# Reshaping a minibinder against a halobacterial TFIIB repeat protein

A tyrosine sits on a loop at one side of this binding site, offering a flat ring to lean against and a hydroxyl for hydrogen bonding. Beyond it lie helices that mix greasy side chains with charged ones. The target is a transcription factor TFIIB repeat-containing protein from Halobacteria, possibly just one domain of it, and the binder is a 75-residue helical miniprotein.

Target sequence: MVEKSAVTSAFHKVVRELELPIAPPQPAEFVPRIASEVEMSIATRERARDILAQLVEDGTHVGQSPAGVAAAALYGASREQGDTVTQSELADAAYASVVTLSRQWQTVKEYVSPDEQDE

Starting binder: MFDILIAAIRVVKEALETGDFISPESRRLLKAAKVVMKAAMDAIRNSKDPLAKLTNPKLLYADSLVDYYFEKQSQ

Predicted starting complex, target first:
Amino acid sequence: MVEKSAVTSAFHKVVRELELPIAPPQPAEFVPRIASEVEMSIATRERARDILAQLVEDGTHVGQSPAGVAAAALYGASREQGDTVTQSELADAAYASVVTLSRQWQTVKEYVSPDEQDE
Amino acid sequence: MFDILIAAIRVVKEALETGDFISPESRRLLKAAKVVMKAAMDAIRNSKDPLAKLTNPKLLYADSLVDYYFEKQSQ
């Protein structure tokens, strides 16, 4: 009674079909789509990948949403590169809440230039 | 039933398995699938259905993998 059975069955089938037998999604895999959605420069995309590489090497991404971590890295990279983008725009592109992005940014900002970390 | 979404998922799985190059037929299917995946994600974004929230992260991942592999193949 609470849910329509046909629509619910279709969503369950899609979810089951997306069960992949491989490693968990990596944050870098989300960068091209998110960056394209908010029209970020190539320089910002490249810097975000560098930030993510360091973050992944340290294991800081563990337990975090991969898309959200990618969006936070893009936010930090955009500040370094002078692209104007808000946390809200990046959260939207990553299908995450602004609260979630803001939280992930606090951990990611340790990998951004010291001038962009102050404050 | 979302037949085009199921086809898109299978193409994403194929891209993950090959890792390098995507056949011309698969590339055409992926482009059509991205249109459908984008429309589905936008519709689900506006939905309050709890099952929609479970579906969106997986659709986002599938759509992101398409862009990721296209970017890699551009080099």
């Amino acid at each position: 009674m609470v849910e329509k059975s046909a629509v619910t069955s279709a969503f369950h089938k899609v979810v089951r079909e997306l069960e992949l037998p491989i490693a968990p999604p990596q944050p870098a895999e989300f960068v091209p789509r998110i960056a394209s959605e908010v029209e970020m420069s190539i320089a910002t995309r490249e810097r975000a990948r560098d930030i993510l590489a360091q973050l992944v090497e340290d294991g800081t991404h563990v337990g975090q949403s991969p898309a959200g971590v990618a969006a936070a890295a893009l936010y930090g990279a955009s500040r370094e590169q002078g692209d104007t983008v808000t946390q809200s725009e990046l959260a939207d592109a990553a299908y995450a809440s602004v609260v979630t992005l803001s939280r992930q940014w606090q951990t990611v900002k340790e990998y951004v230039s010291p001038d962009e970390q102050d404050e | 039933m979302f037949d085009i979404l199921i086809a898109a998922i299978r193409v994403v799985k194929e891209a993950l398995e090959t890792g390098d190059f995507i056949s011309p037929e698969s590339r055409r299917l992926l482009k059509a699938a991205k249109v459908v995946m984008k429309a589905a994600m936008d519709a689900i974004r506006n939905s309050k259905d709890p099952l929609a929230k479970l579906t969106n992260p997986k659709l986002l991942y599938a759509d992101s993998l398409v862009d990721y592999y296209f970017e890699k193949q551009s080099q």

That tyrosine is the target's Tyr95, and it meets the end of the binder's second helix. The binder's first helix lies by target Val14 and Glu17, while its third runs past target Leu18, Glu29, Phe30 and Arg33.

Every structure and binding effect here is inferred by computation, not observed in an experiment. Each step makes one or more substitutions in the binder and compares the variant with the parent sequence, the leading design at that point.

## Step 1: K38L

Problem: Binder Lys38, on helix 2, only grazes target Glu37. If the parent sequence acquires K38L, which way would binding move?

Solution: Sharply downward, by prediction. The variant has no reliable bound structure and is dropped. Leucine cannot complement a nearby acid, which may matter, but such a faint contact hardly explains so large a fall.

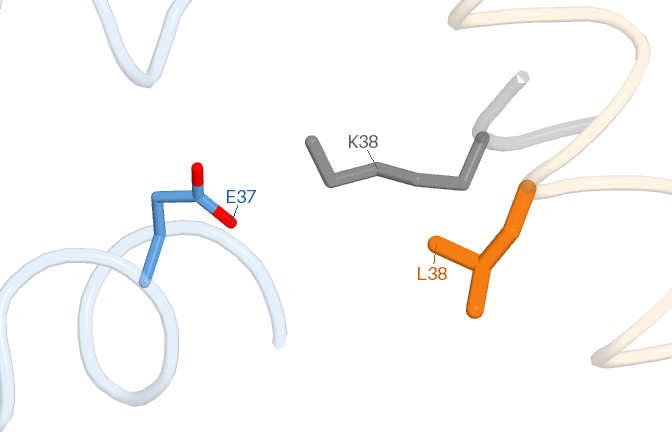
K38L overlaid on the parent's pose near target Glu37, with the old side chain in gray, the new one in orange and target residues in blue. Dashes in these pictures mark polar contacts in a single prediction; only those that persist from model to model count as bonds in the text.

## Step 2: K58R

Problem: Binder Lys58, on helix 3, rests against target Val15 and Leu18. In which direction does K58R push binding?

Solution: Upward, the prediction says, and K58R joins the parent sequence. Arginine touches the same residues, so the contacts leave the gain unexplained. Its broad, flat tip may cover them better while keeping the positive charge.

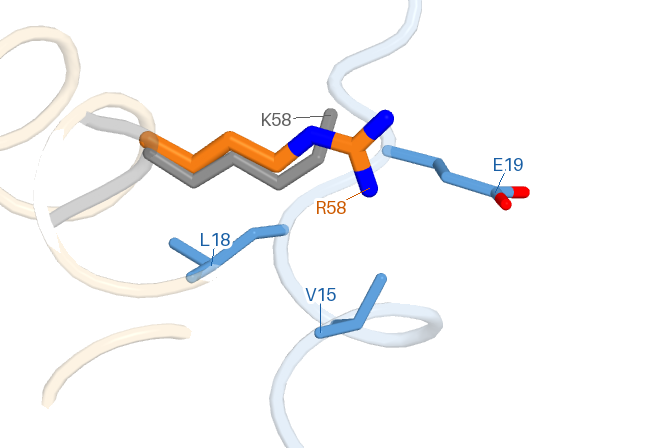
K58R beside target Val15, Leu18 and Glu19.

## Step 3: L60A/E71D

Problem: On binder helix 3, Leu60 nestles among target Phe30, Arg33, Ala94 and Tyr95, while Glu71 touches target Pro32 and forms a salt bridge with Arg49. Does L60A/E71D make the binder less sticky?

Solution: Yes, far less in the model, which finds no convincing placement. The pair is discarded. Alanine could leave a hollow and aspartate could fall short of Arg49, but their effects cannot be separated.

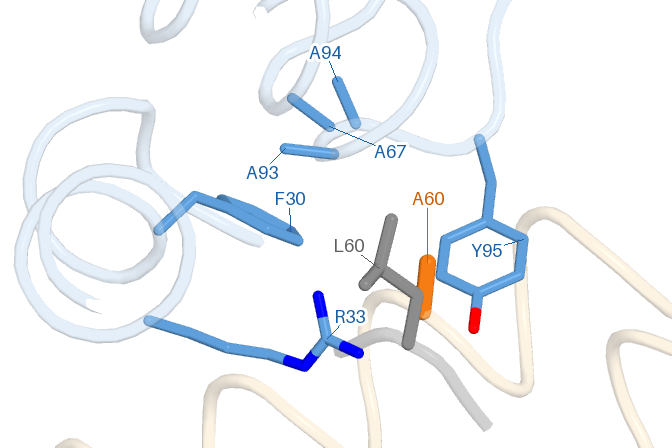
L60A overlaid on the parent's pose among target Phe30, Arg33, Ala94 and Tyr95.

## Step 4: Y61R

Problem: Binder Tyr61, on helix 3, contacts target Leu20, Ile22, Pro25 and Phe30 and hydrogen bonds to Glu29. Does Y61R improve binding?

Solution: No, predicted binding stays about the same, so tyrosine remains. Arginine loses Leu20 but keeps Ile22, Pro25 and Phe30, adding a salt bridge to Glu29 and a hydrogen bond to the target's Ala23 backbone. Binder Lys38 also pairs with target Glu37. The new polar links plausibly compensate for the missing ring.

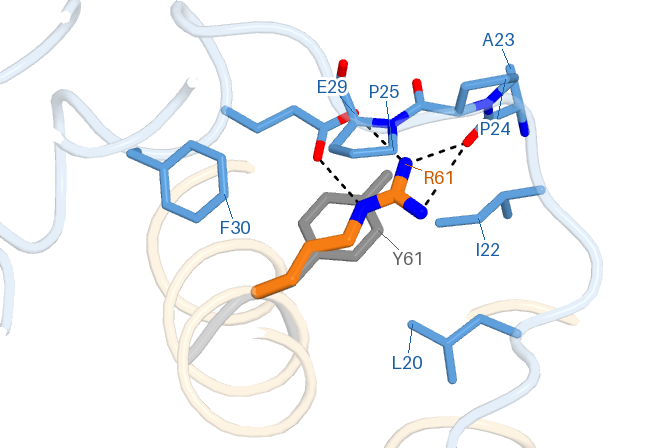
Y61R among target Leu20, Ile22, Ala23, Pro25, Glu29 and Phe30.

## Step 5: L65K

Problem: Binder Leu65, on helix 3, lies against target Glu29. What is L65K likely to do to binding?

Solution: The calculation has it dropping steeply, with no dependable complex, and leucine stays. A lysine beside a glutamate looks attractive on paper. Perhaps leucine's contribution is nonpolar cover for the glutamate's stem, or support for the binder's own fold.

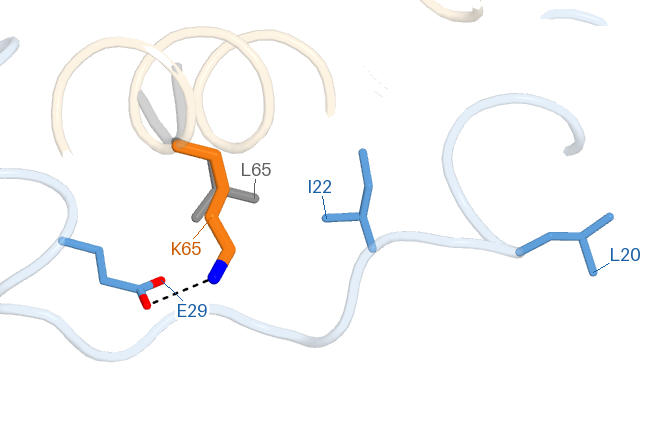
L65K near target Leu20, Ile22 and Glu29.

## Step 6: D63A

Problem: Binder Asp63, on helix 3, makes a salt bridge with target Arg33. Suppose the parent sequence takes on D63A: where does binding go?

Solution: Far down, according to the model, which can no longer settle on a binding mode. Aspartate is retained. Alanine removes the carboxylate facing Arg33, suggesting that this charge pair helps position the helix.

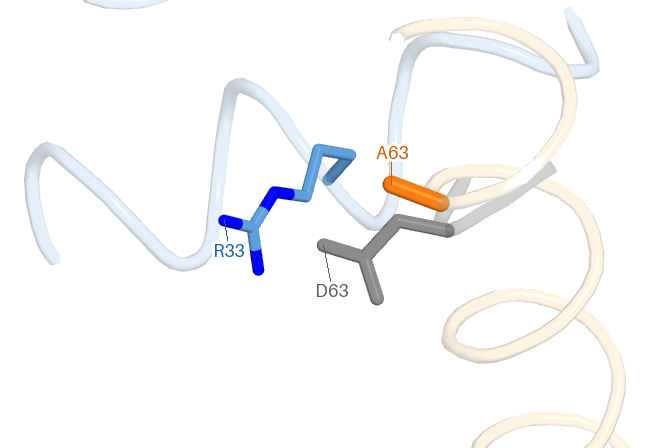
D63A opposite target Arg33.

## Step 7: E71Y

Problem: Binder Glu71, near the end of helix 3, meets target Pro32 and pairs with Arg49. Which way does E71Y push binding?

Solution: Strongly downward in this prediction, so it is not adopted. Losing the salt bridge may contribute in this parent sequence, but without a trustworthy structure we cannot tell how the ring would sit.

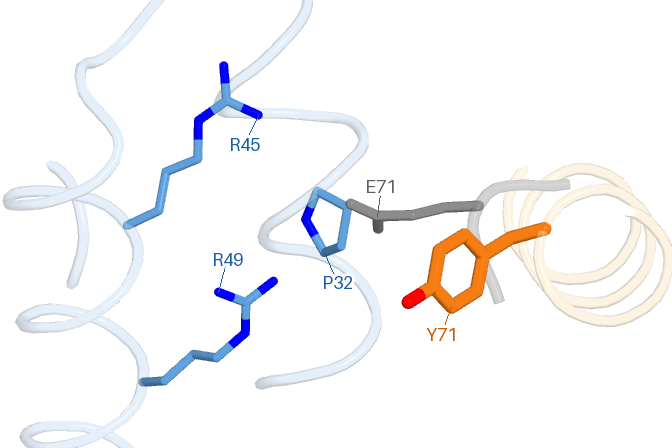
E71Y near target Pro32, Arg45 and Arg49.

## Step 8: D42V

Problem: Binder Asp42, on helix 2, hydrogen bonds to target Tyr95. With D42V, does the binder lose some of its grip?

Solution: Yes, computed binding is weaker, and aspartate stays. Valine only brushes Tyr95 and cannot accept a hydrogen bond, the likely cost. Binder Lys38 gains a salt bridge to target Glu37 and binder Asp49 reaches target Phe11, but these apparently do not make up for it.

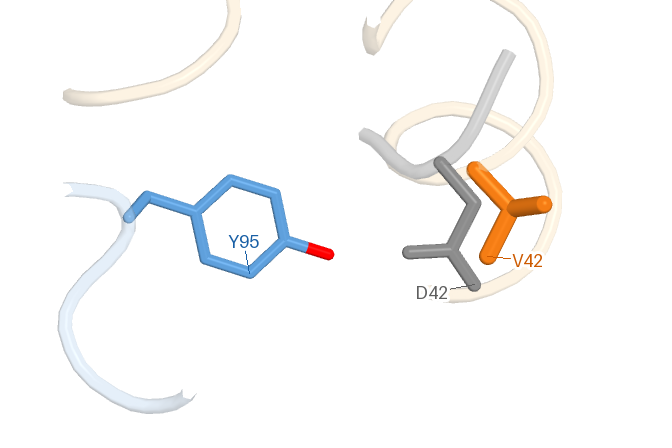
D42V beside target Tyr95.

## Step 9: L65R/D67E

Problem: On binder helix 3, Leu65 touches target Glu29, and Asp67 sits against target Pro32 and Arg33. Does L65R/D67E help the binder hold on?

Solution: No, it is predicted to bind far worse, with no credible docking, and is set aside. The result echoes L65K, hinting that position 65 dislikes a positive charge, though the longer acid at 67 could also be responsible.

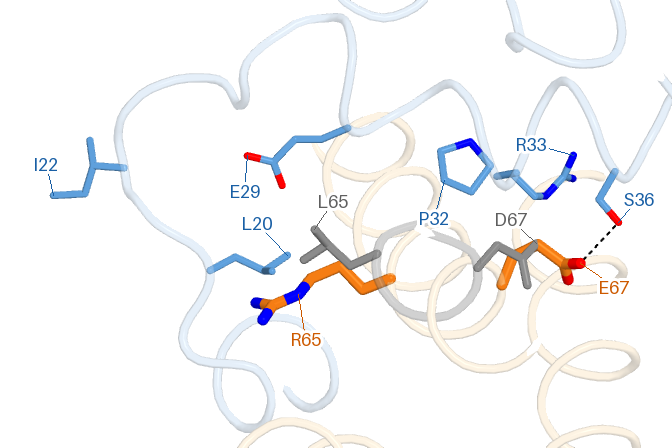
L65R/D67E near target Glu29, Pro32, Arg33 and Ser36.

## Step 10: L60N

Problem: Binder Leu60 occupies the patch formed by target Phe30, Arg33, Ala94 and Tyr95. What should we expect from L60N?

Solution: A large predicted loss, with the binder's placement left uncertain. Leucine stays. Asparagine has a similar branched shape but is polar, and this largely nonpolar patch probably offers its amide little in exchange for shedding water.

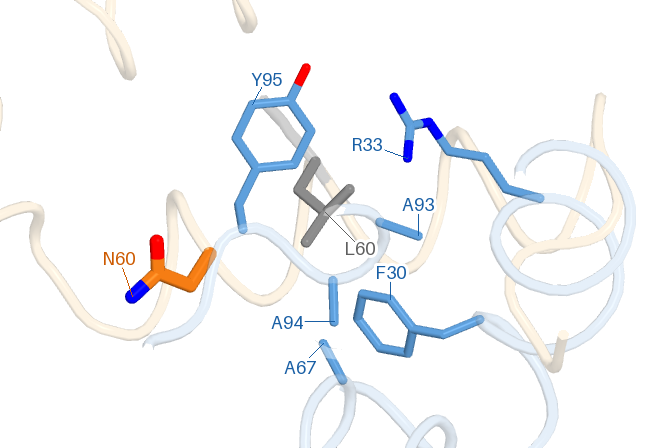
L60N overlaid on the parent's pose among target Phe30, Arg33, Ala94 and Tyr95.

## Step 11: R45Q/L59K

Problem: Binder Arg45, in the loop after helix 2, leans on target Tyr95 and holds Asp92 through a salt bridge and a backbone hydrogen bond. Binder Leu59, on helix 3, touches target Leu18. If both change, as R45Q/L59K, how would binding move?

Solution: Steeply downward in the calculation, which yields no reliable complex, so neither is kept. One substitution removes a charge partner and the other puts charge against a leucine. Either could do the damage.

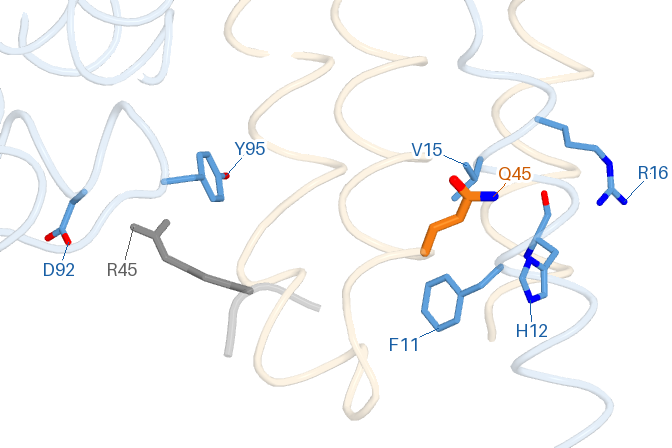
R45Q overlaid on the parent's pose, with target Phe11, Asp92 and Tyr95 among the residues drawn.

## Step 12: P57Q/F70R

Problem: Binder Pro57 and Phe70 are both on helix 3, and neither makes lasting contact with the target. In which direction does P57Q/F70R push binding?

Solution: Upward, by a large predicted margin, and both enter the parent sequence. The new residues also stay clear of the target, but their neighbors adjust. Binder Arg58 hydrogen bonds to the target's Val15 backbone, and binder Thr55 reaches target Val14. Binder Lys38 pairs with target Glu37 and is no longer close to the like-charged Arg33.

The effect appears indirect. Replacing proline may relax the helix, and replacing an outward-facing phenylalanine may favor this fold, but neither substitution can be credited alone.

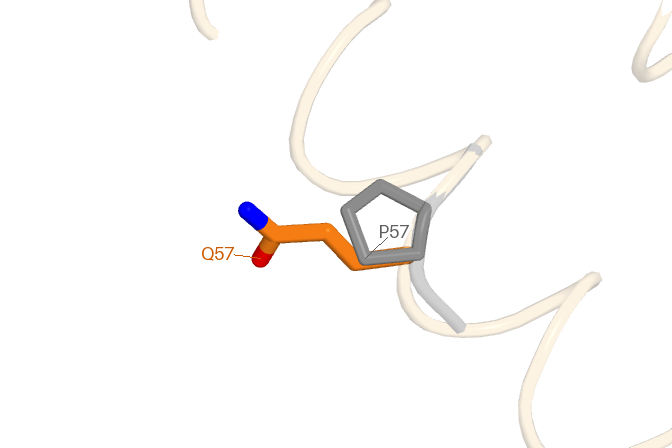
P57Q, with no target residue close enough to be drawn.

## Step 13: I6K

Problem: Binder Ile6, on helix 1, contacts target Lys13, Val14 and Glu17. Does I6K make the binder less sticky?

Solution: No, it is about equally sticky in the model, and the parent sequence is unchanged. Lysine makes no lasting target contact, binder Arg10 and Lys13 lose some packing against target Glu17, and binder Lys38 loses its salt bridge. This edge of the interface seems forgiving.

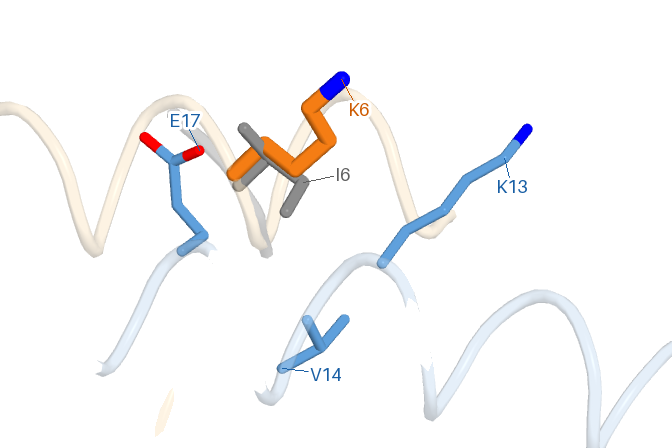
I6K near target Lys13, Val14 and Glu17.

## Step 14: Y61M

Problem: Binder Tyr61 spans target Leu20, Ile22, Pro25 and Phe30, with its hydrogen bond going to Glu29. Does Y61M strengthen binding?

Solution: No, predicted binding falls heavily and no clear bound arrangement emerges. Tyrosine stays. Methionine offers grease but lacks the polar tip with which both tyrosine and arginine engage Glu29, so this spot probably needs both features.

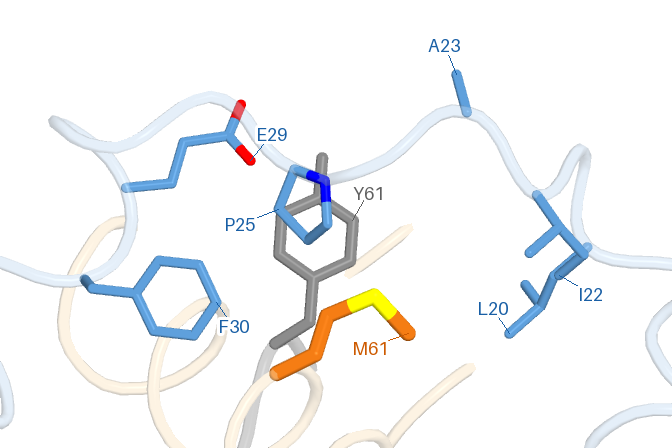
Y61M among target Leu20, Ile22, Pro25, Glu29 and Phe30.

## Step 15: D42V

Problem: Binder Asp42 still hydrogen bonds to target Tyr95. What is D42V likely to do now that the parent sequence carries P57Q/F70R?

Solution: Weaken binding greatly, the model says, and it is again left out. Valine once more makes only glancing contact with Tyr95. Losses in both backgrounds point to the hydrogen bond, although the contacts do not show why this one is larger.

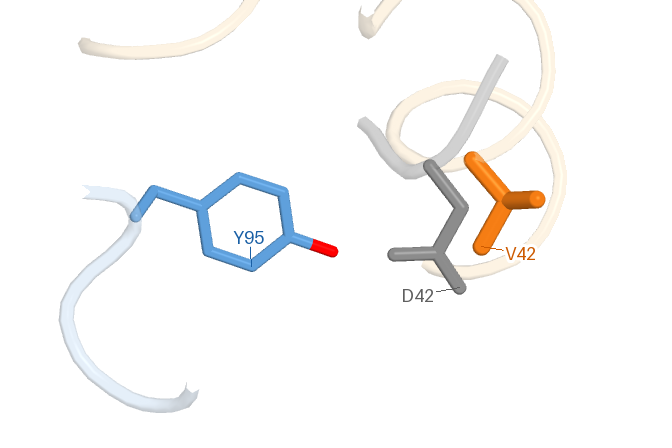
D42V next to target Tyr95.

## Step 16: E71S

Problem: Binder Glu71 keeps its contact with target Pro32 and its salt bridge to Arg49. Were the parent sequence to acquire E71S, which way would binding go?

Solution: Downward, by prediction, so glutamate remains. Serine hardly reaches Pro32 and no longer engages Arg49. Binder Tyr68 also slips off target Ala28, and binder Lys13 loses packing against target Glu17. Serine is probably too short for this position.

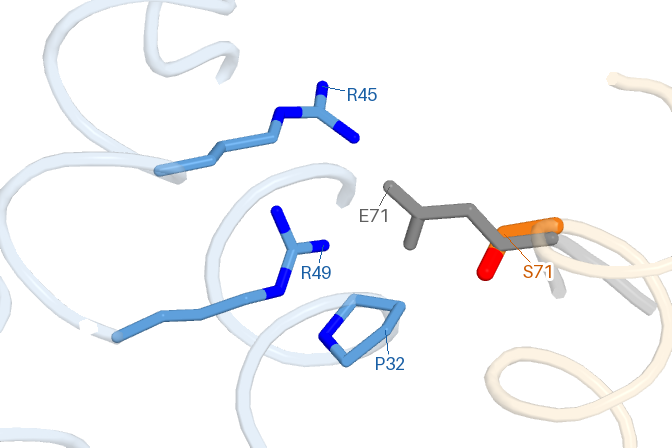
E71S near target Pro32, Arg45 and Arg49.

## Step 17: E71Y

Problem: Binder Glu71 bridges to target Arg49 alongside Pro32. Where does E71Y push binding with P57Q/F70R in place?

Solution: Nowhere much: the prediction stays about level, and glutamate is kept. Tyrosine rests against Pro32 and Arg49 and hydrogen bonds to the latter, seemingly standing in for the salt bridge. Binder Lys13 loses some packing on target Glu17. The same substitution fared far worse in step 7, so background matters; this parent may be steady enough to absorb the swap.

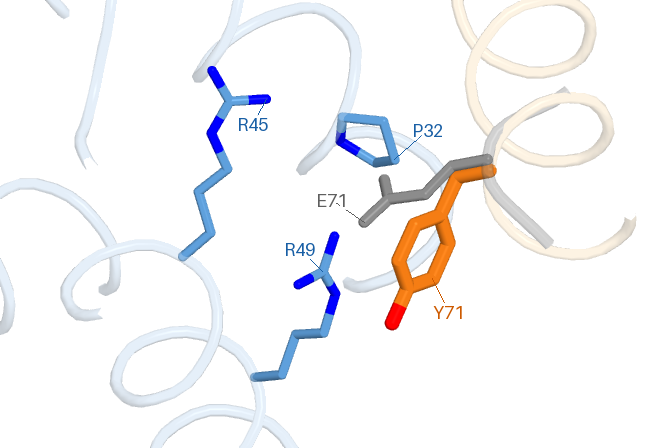
E71Y beside target Pro32, Arg45 and Arg49.

## Step 18: R58Q/D67N

Problem: Binder Arg58 covers target Val15 and Leu18 and hydrogen bonds to the Val15 backbone. Binder Asp67 lies against target Pro32 and Arg33. Does R58Q/D67N loosen the binder's hold?

Solution: Yes, severely in the calculation, which cannot place the binder with any certainty. The pair is rejected. Glutamine shortens the reach toward Val15, and asparagine removes a negative charge near Arg33, but their shares of the loss are unknown.

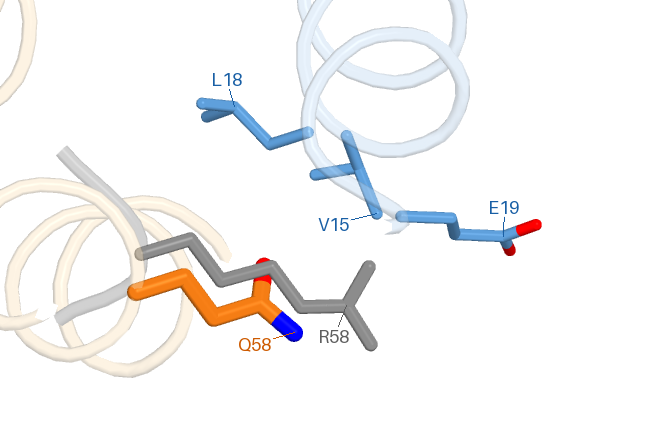
R58Q overlaid on the parent's pose near target Val15, Leu18 and Glu19.

## Step 19: R45D/R58K

Problem: Binder Arg45 engages target Asp92 and Tyr95, while binder Arg58 meets target Leu18 and Val15, including the latter's backbone. Does R45D/R58K make for better binding?

Solution: No, modelled binding is worse, and both arginines stay. Aspartate loses Asp92 and only skims Tyr95, while lysine still touches Val15 and Leu18 but lacks the backbone hydrogen bond. Elsewhere, binder Asp49 gains target Val7 and Thr8, but binder Asp63 loses packing against target Arg33. Step 2 suggests that returning to lysine costs something, and an acid facing Asp92 may add to it.

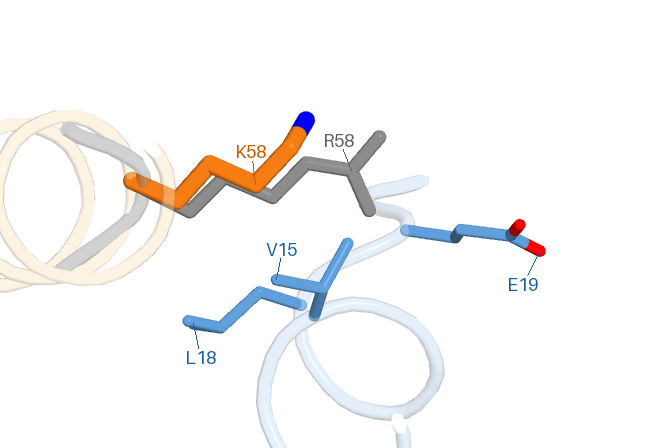
R58K beside target Val15, Leu18 and Glu19.

## What this target wants from a binder

The best design overall is P57Q/K58R/F70R, predicted to bind far better than the starting sequence and with a confidently modelled interface.

Final binder: MFDILIAAIRVVKEALETGDFISPESRRLLKAAKVVMKAAMDAIRNSKDPLAKLTNQRLLYADSLVDYYREKQSQ

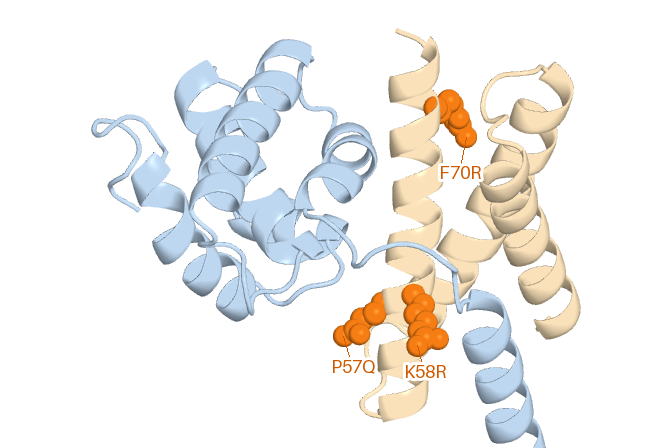
The whole final complex, with the target in pale blue, the binder in pale orange and the side chains that differ from the start as orange spheres.

The predictions favor an interface carried mainly by binder helix 3. Position 60 wants a hydrophobic side chain such as leucine against target Phe30 and Tyr95. Position 61 wants a large side chain with a polar tip for target Glu29, either tyrosine or arginine. Position 63 wants an acid facing target Arg33, and position 65 does better with leucine than lysine. Arginine beats lysine at 58, over target Val15 and Leu18. Position 71 needs to reach target Arg49, with glutamate the safer choice across backgrounds.

Outside that helix, the models favor keeping binder Asp42 for its hydrogen bond to target Tyr95, and binder Lys38 near target Glu37. Binder Arg45, Leu59 and Asp67 look worth preserving too, though they were only changed in pairs. Binder position 6 appears tolerant, and Gln57 with Arg70 is favored even though neither holds the target directly.

The predictions argue against making position 60 polar, trading the polar groups at 38, 42, 61 or 63 for nonpolar ones, shrinking 71 to serine, or putting a positive charge at 65 just because an acid is nearby.